The target was glutamyl-tRNA amidotransferase from Acidobacteriota.

Target sequence: MNLAEKIQSDLVEAMRAKDELRLSVLRGIKSAIKLKEVEKIRTLDESETIQILQTLVKQRKESIEQFTKGNRPELAAKETKELGIIESYLPRGATEAEMDAAISKAIAETAANSMKQMGAVVKAAKSALQGKTVDGKILSDRVREHLSKLG

Starting nanobody, numbered sequentially along the chain: EVQLVESGGGLVRAGGSLRLSCAASLRTSSGIEYVMGWFRQDPGKEREFVAAIDMDEGITSYPDSVKGRFTISKDNARNAVYLQMNNLKPEDTAVYYCAVLLRDIRAGRWDRYWGQGTQVTVSS

Folding the sequences together gives this model.
Amino acid sequence: MNLAEKIQSDLVEAMRAKDELRLSVLRGIKSAIKLKEVEKIRTLDESETIQILQTLVKQRKESIEQFTKGNRPELAAKETKELGIIESYLPRGATEAEMDAAISKAIAETAANSMKQMGAVVKAAKSALQGKTVDGKILSDRVREHLSKLG
Amino acid sequence: EVQLVESGGGLVRAGGSLRLSCAASLRTSSGIEYVMGWFRQDPGKEREFVAAIDMDEGITSYPDSVKGRFTISKDNARNAVYLQMNNLKPEDTAVYYCAVLLRDIRAGRWDRYWGQGTQVTVSS
Repeated sequence: MNLAEKIQSDLVEAMRAKDELRLSVLRGIKSAIKLKEVEKIRTLDESETIQILQTLVKQRKESIEQFTKGNRPELAAKETKELGIIESYLPRGATEAEMDAAISKAIAETAANSMKQMGAVVKAAKSALQGKTVDGKILSDRVREHLSKLG
Repeated sequence: EVQLVESGGGLVRAGGSLRLSCAASLRTSSGIEYVMGWFRQDPGKEREFVAAIDMDEGITSYPDSVKGRFTISKDNARNAVYLQMNNLKPEDTAVYYCAVLLRDIRAGRWDRYWGQGTQVTVSS
């Protein structure tokens, strides 16, 4: 079952269970997919569906940050619940241990000894984490931490 | 069968505004999704996406080239959409086509229906 089919199946289940929050989130996901398919005049592939989900995740994280700064914790909590639903459709995120292992391997593979090789290390670490979700800024920051300890 | 009636095109100076209208004659049933929108085409070029609205959820989509200047809205009772075009530029000159896209929720393909097009000309 591909991702779009799973989203559709879960939407039907949310309707049956009368799960209003999940239903609302899933309808929004499906609508975002539909509009992109109209724009492209074709059905989206799995990678494109993942990109839509990642955009929705980014929007929720930004909203959580803004509501937290504005001292609106009830709104931030709602956005956090929505975020959790959306993230459940993305590949599992890399753990800190998995990132550290991938970075250590990448440093060895590239023979990196300073910040001069940061780009090469980030590229190699991303490749080692294939199949897992990784925030690019978090990975870059963590690579920077590892490289700074070498020099 | 789907019939589309477009209106609102014309000549306008740069910085001006136009409002396009499109009404669809269509019959939908349970399990049919539909989206309405606008595309535009310069002579000798491919059709370009301009705006779309999910007729059920009301969610809209725009390319960067028109975002903030164009607004699509709907009237479900009339099966109609409107495109408000503000701060028009000469590069917005094109034939604008209304579109209805239908899909059975169980099927994977969109059936597409186009209007006849309406000319929008933006002069310097």

All structures and outcomes described here were predicted computationally, and none was tested by experiment.

## Position 103

The first variant, with glutamine in place of Arg103 in CDR3, ranked about the same as the starting design, which remained the reference. The arginine had formed a salt bridge with target Glu37, whereas the glutamine hydrogen-bonded to target Lys30. The salt bridge therefore appeared dispensable, at least when another polar contact replaced it.

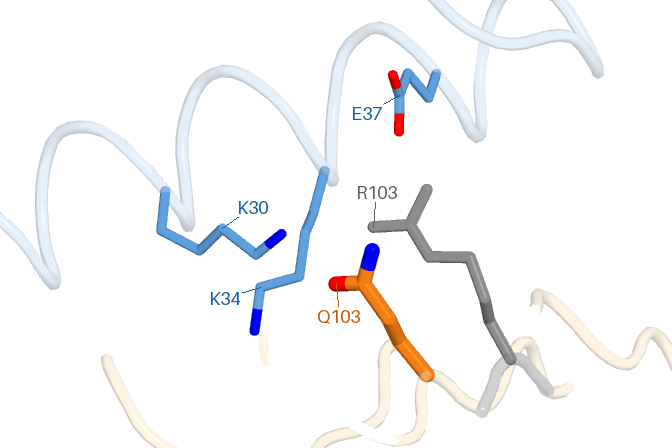
Glutamine (orange) in place of Arg103 (gray), with target Lys30, Lys34 and Glu37 in blue. Throughout, dashed lines are the polar contacts of just the one model drawn; some don't hold up in repeat predictions, and the text doesn't count them.

## Position 52

Phenylalanine in place of Ala52 in CDR2 was predicted to weaken binding greatly and was dropped. The alanine had only grazed target Leu35 and Val38, and the variant could not be placed on the target with confidence. There may have been no room for an aromatic ring, although no reliable contacts were available to confirm this.

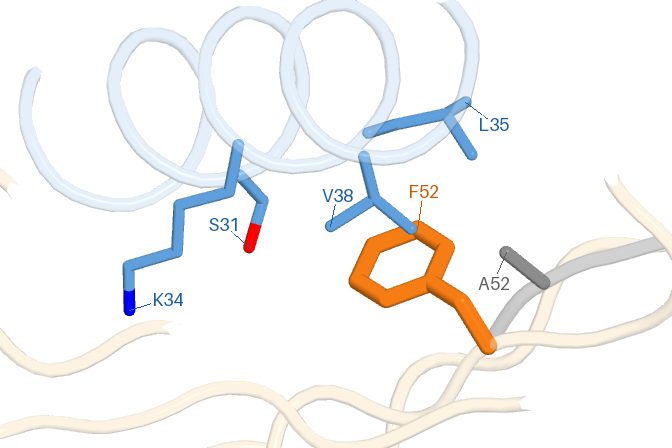
Phenylalanine in place of Ala52, with target Ser31, Lys34, Leu35 and Val38.

## Position 59

With histidine in place of Ile59 in CDR2, the design ranked better and became the reference. The isoleucine had rested against target Ser31 and Leu35. Histidine gave up the leucine contact but stayed against Ser31 and hydrogen-bonded to it, while binder Trp110 gained packing against target Glu37. A polar ring probably suited the serine better than a hydrocarbon side chain did.

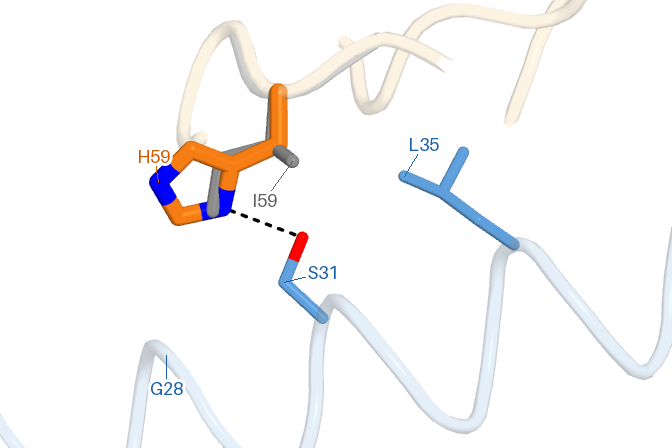
Histidine in place of Ile59, with target Gly28, Ser31 and Leu35.

## Positions 33 and 108

A variant combining tyrosine in place of Glu33 in CDR1 with lysine in place of Gly108 in CDR3 ranked far worse, and neither mutation was kept. Tyrosine lay against target Lys30 and Lys34 and hydrogen-bonded to Gln8 and Lys30, but lacked the glutamate's salt bridges to both lysines. The new lysine lost the glycine's backbone hydrogen bond to target Thr43. Either loss could have been responsible, and a new salt bridge from binder Asp56 to target Lys34 evidently did not compensate.

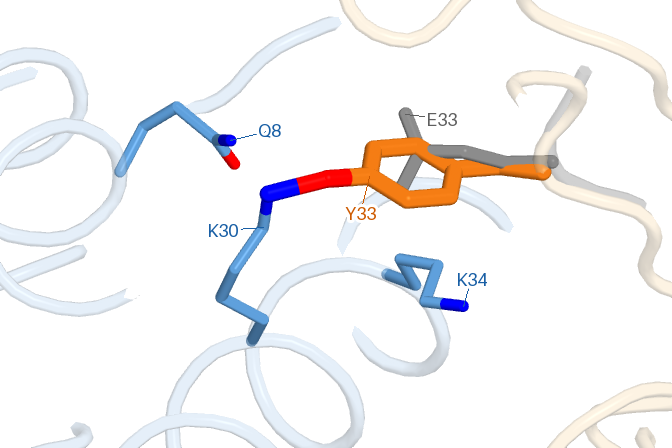
Tyrosine in place of Glu33, with target Gln8, Lys30 and Lys34.

## Position 112

Glutamine in place of Arg112 in CDR3 was predicted to strengthen binding and joined His59 in the reference. It retained the packing against Ile41, in a target loop, but lost the arginine's hydrogen bond to that residue's backbone. Binder framework residue Trp114 now also met Ile41, suggesting that the shorter, neutral side chain allowed better coverage of this hydrophobic residue.

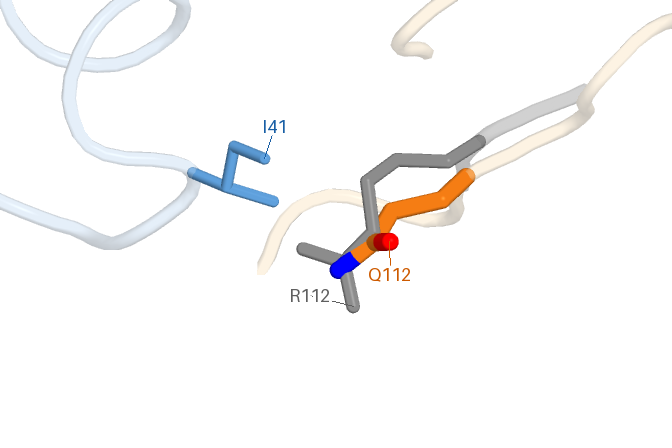
Glutamine in place of Arg112, with target Ile41.

## Position 53

Alanine in place of Ile53 in CDR2 left the ranking essentially unchanged and was not adopted. Both side chains made only marginal contact with target Leu35. Nearby, binder Asp56 and Glu57 gained salt bridges to target Lys34 and Arg27, respectively, without any apparent benefit.

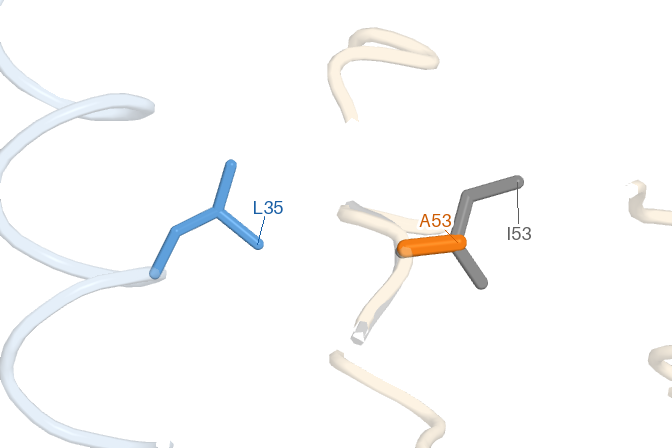
Alanine in place of Ile53, with target Leu35.

## Positions 59 and 60

Isoleucine in place of His59, together with isoleucine in place of Thr60, was predicted to impair binding severely, so the reference stood. Position 59 regained contact with target Leu35 but lost its hydrogen bond to Ser31, while position 60 still only brushed Leu35. Binder Asp54 also lost its hydrogen bond to Ser31, and binder Glu57 no longer lay against target Arg27 and Ser31. This wider loss of CDR2 contacts may explain the result, although the two mutations' contributions could not be separated.

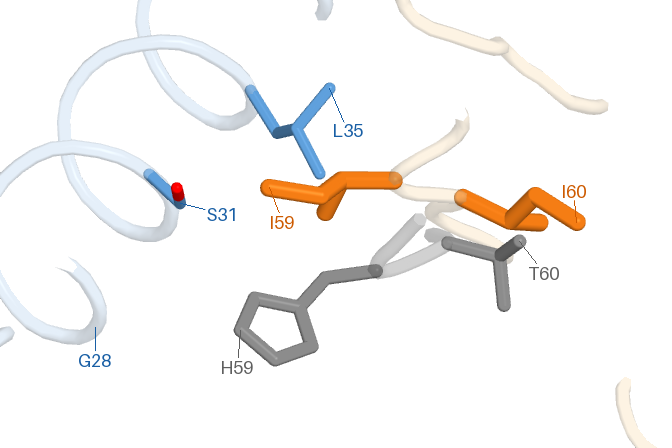
Isoleucines in place of His59 and Thr60, with target Gly28, Ser31 and Leu35.

## Positions 59 and 108

With tryptophan in place of His59 and leucine in place of Gly108, the design ranked far worse and was discarded. Tryptophan preserved the packing and hydrogen bond at target Ser31, and leucine added packing against target Glu5 and a backbone hydrogen bond to Thr43. However, binder Asp54 again lost its bond to Ser31, and binder Glu57 its packing against target Arg27 and Ser31. The larger ring may have displaced its neighbours, but an effect of the leucine could not be excluded.

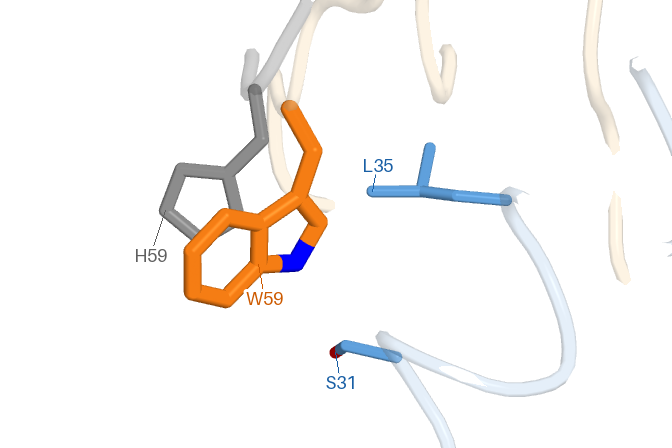
Tryptophan in place of His59, with target Ser31 and Leu35 and the old binder superimposed on the new pose.

## Position 61

Asparagine in place of Ser61 in CDR2 made no appreciable difference to predicted binding, and serine was retained. The asparagine stayed against target Leu35 and added a hydrogen bond to target Glu39. That bond may have done little more than replace bonds to water.

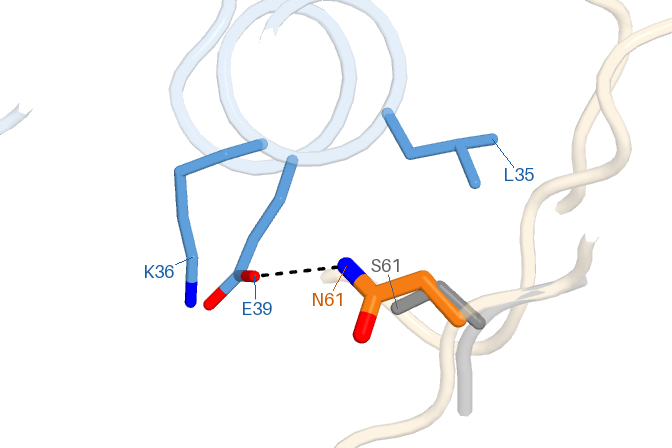
Asparagine in place of Ser61, with target Leu35, Lys36 and Glu39.

## Position 57

The variant with aspartate in place of Glu57 in CDR2 ranked worse and was set aside. Glutamate had lain against target Arg27 and Ser31, whereas aspartate made only a hydrogen bond to Ser31. Binder Gln112 also lost its packing against target Ile41. Since the charge was unchanged, the glutamate's extra reach probably mattered.

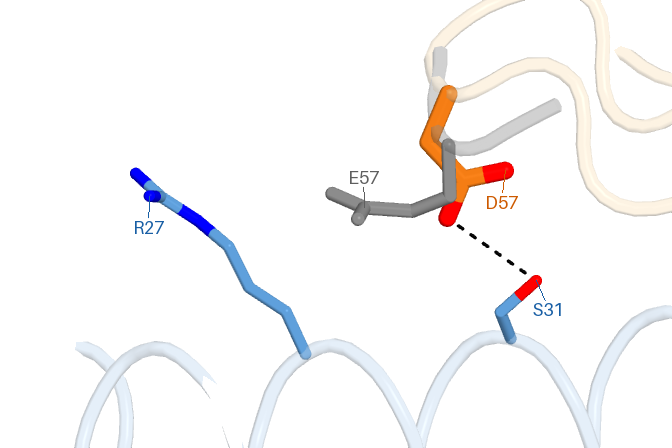
Aspartate in place of Glu57, with target Arg27 and Ser31.

## Position 103 revisited

Lysine in place of Arg103 ranked about level with the reference and was not carried forward. It preserved the salt bridge to target Glu37, although binder Glu33 lost its bridge to target Lys34. Taken with the glutamine variant, this suggested that the position tolerated long polar side chains, whether positive or neutral.

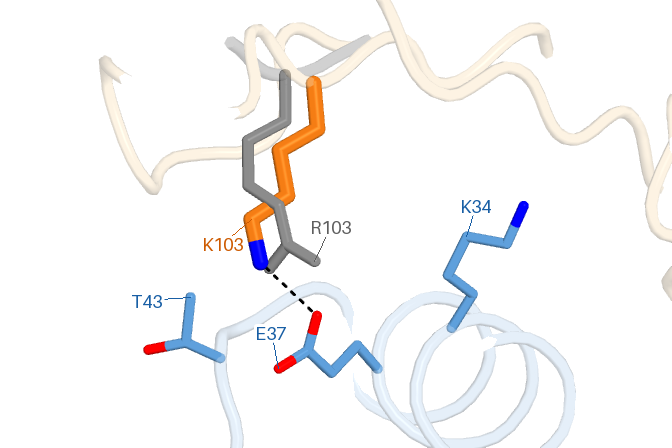
Lysine in place of Arg103, with target Lys34, Glu37 and Thr43.

## Position 61 revisited

Phenylalanine in place of Ser61 was predicted to weaken binding and was rejected. The ring reached target Lys34 as well as Leu35, but the nanobody shifted. Despite new packing against target Val38 and Ile41, binder Glu33, Asp54 and Glu57 lost interactions with target Lys30, Ser31 and Arg27, respectively. A site that had accommodated asparagine seemed unable to take a bulky ring without disturbing the pose.

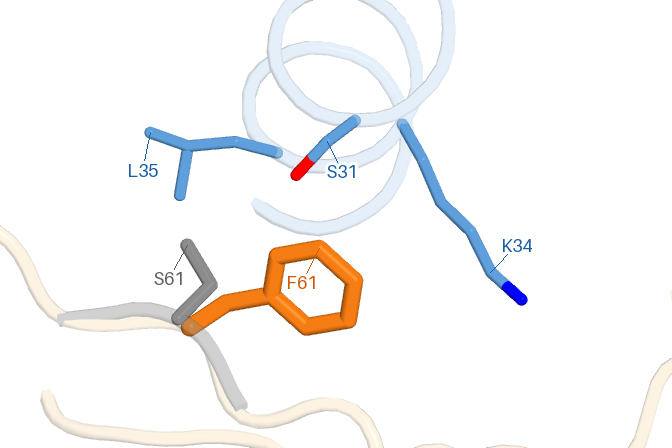
Phenylalanine in place of Ser61, with target Ser31, Lys34 and Leu35 and the old binder superimposed on the new pose.

## Position 101

With glutamine in place of Leu101 in CDR3, the ranking held steady and the reference was unchanged. Glutamine lay against target Val38 as leucine had. Binder Trp110 meanwhile exchanged its contacts with Lys34 and Glu37 on the target helix for packing against Ile41 and Arg42 in the loop, apparently an even trade.

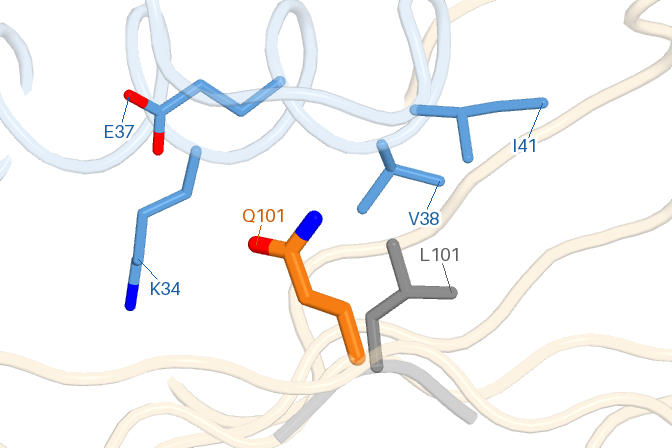
Glutamine in place of Leu101, with target Lys34, Glu37, Val38 and Ile41.

## Positions 101 and 110

Methionine in place of Leu101 and arginine in place of Trp110 were together predicted to improve binding, and both entered the reference. Methionine kept the contact with target Val38 and extended to Lys34. Arginine lay against target Ile41 and Arg42, giving up the tryptophan's contacts with Lys34 and Glu37. Binder Val35 and Phe39 gained packing against target Lys34 and Glu39, respectively, and binder Gln112 hydrogen-bonded to the backbone of target Val38. The two flexible side chains may have let CDR3 fit helix and loop more closely, but neither was tested alone.

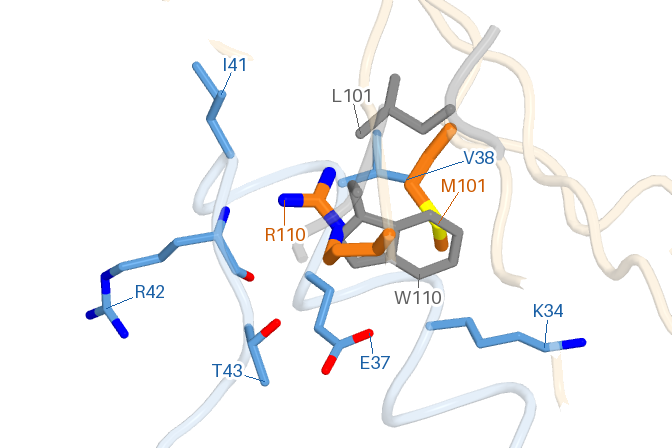
Methionine in place of Leu101 and arginine in place of Trp110, with target Lys34, Glu37, Val38, Ile41, Arg42 and Thr43.

## Positions 61 and 105

Pairing threonine in place of Ser61 with glutamate in place of Ile105 in CDR3 left predicted binding much as it was, and neither was kept. Threonine maintained the contact with target Leu35, while glutamate stayed against target Gln8 and added a salt bridge to Lys30. Binder Glu33 already paired with that lysine, so a second acid may have offered little, though the two mutations could also have offset each other.

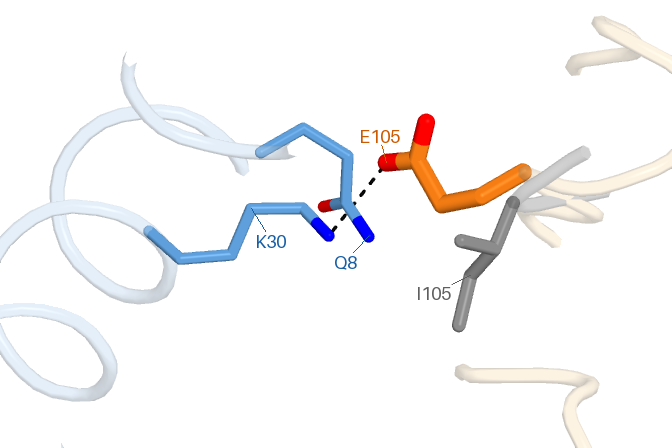
Glutamate in place of Ile105, with target Gln8 and Lys30.

## What the predictions favored

The best design carried His59, Met101, Arg110 and Gln112. It ranked far better than the starting nanobody, and its interface was predicted with confidence.

Final sequence: EVQLVESGGGLVRAGGSLRLSCAASLRTSSGIEYVMGWFRQDPGKEREFVAAIDMDEGHTSYPDSVKGRFTISKDNARNAVYLQMNNLKPEDTAVYYCAVMLRDIRAGRRDQYWGQGTQVTVSS

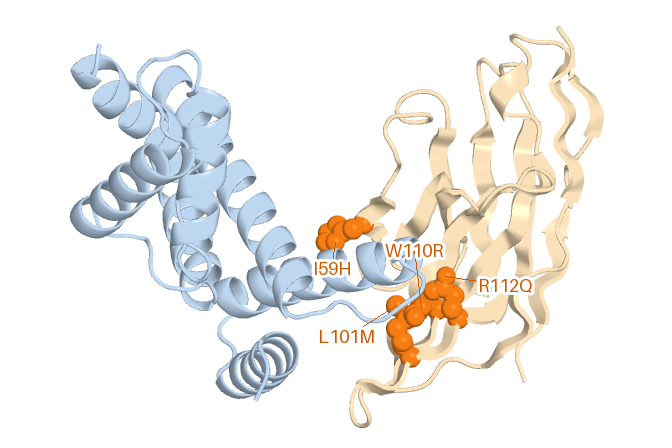
The final complex, with the target in pale blue, the binder in pale orange and the side chains that differ from the start as orange spheres.

Along the polar stretch of the target helix, the predictions favored acidic and hydrogen-bonding partners. Binder Glu33 paired with target Lys30 and Lys34, and binder Asp54 with target Ser31 and Lys34. Binder position 57 favored a glutamate, long enough to reach target Arg27, and position 59 a histidine bonded to target Ser31.

Around target Leu35, Val38 and Ile41, the predictions favored close packing, supplied by the binder's small Ser61, hydrophobic Val35, aromatic Phe39 and Trp114, neutral Gln112, and the flexible pair Met101 and Arg110. Binder position 103 was tolerant, and extra hydrogen bonds or salt bridges did not reliably help. The changes to avoid, on these predictions, were bulky rings at binder positions 52 and 61, a shorter acid at 57, and combinations that removed the acid at 33 or replaced His59, bearing in mind that two such combinations also replaced Gly108.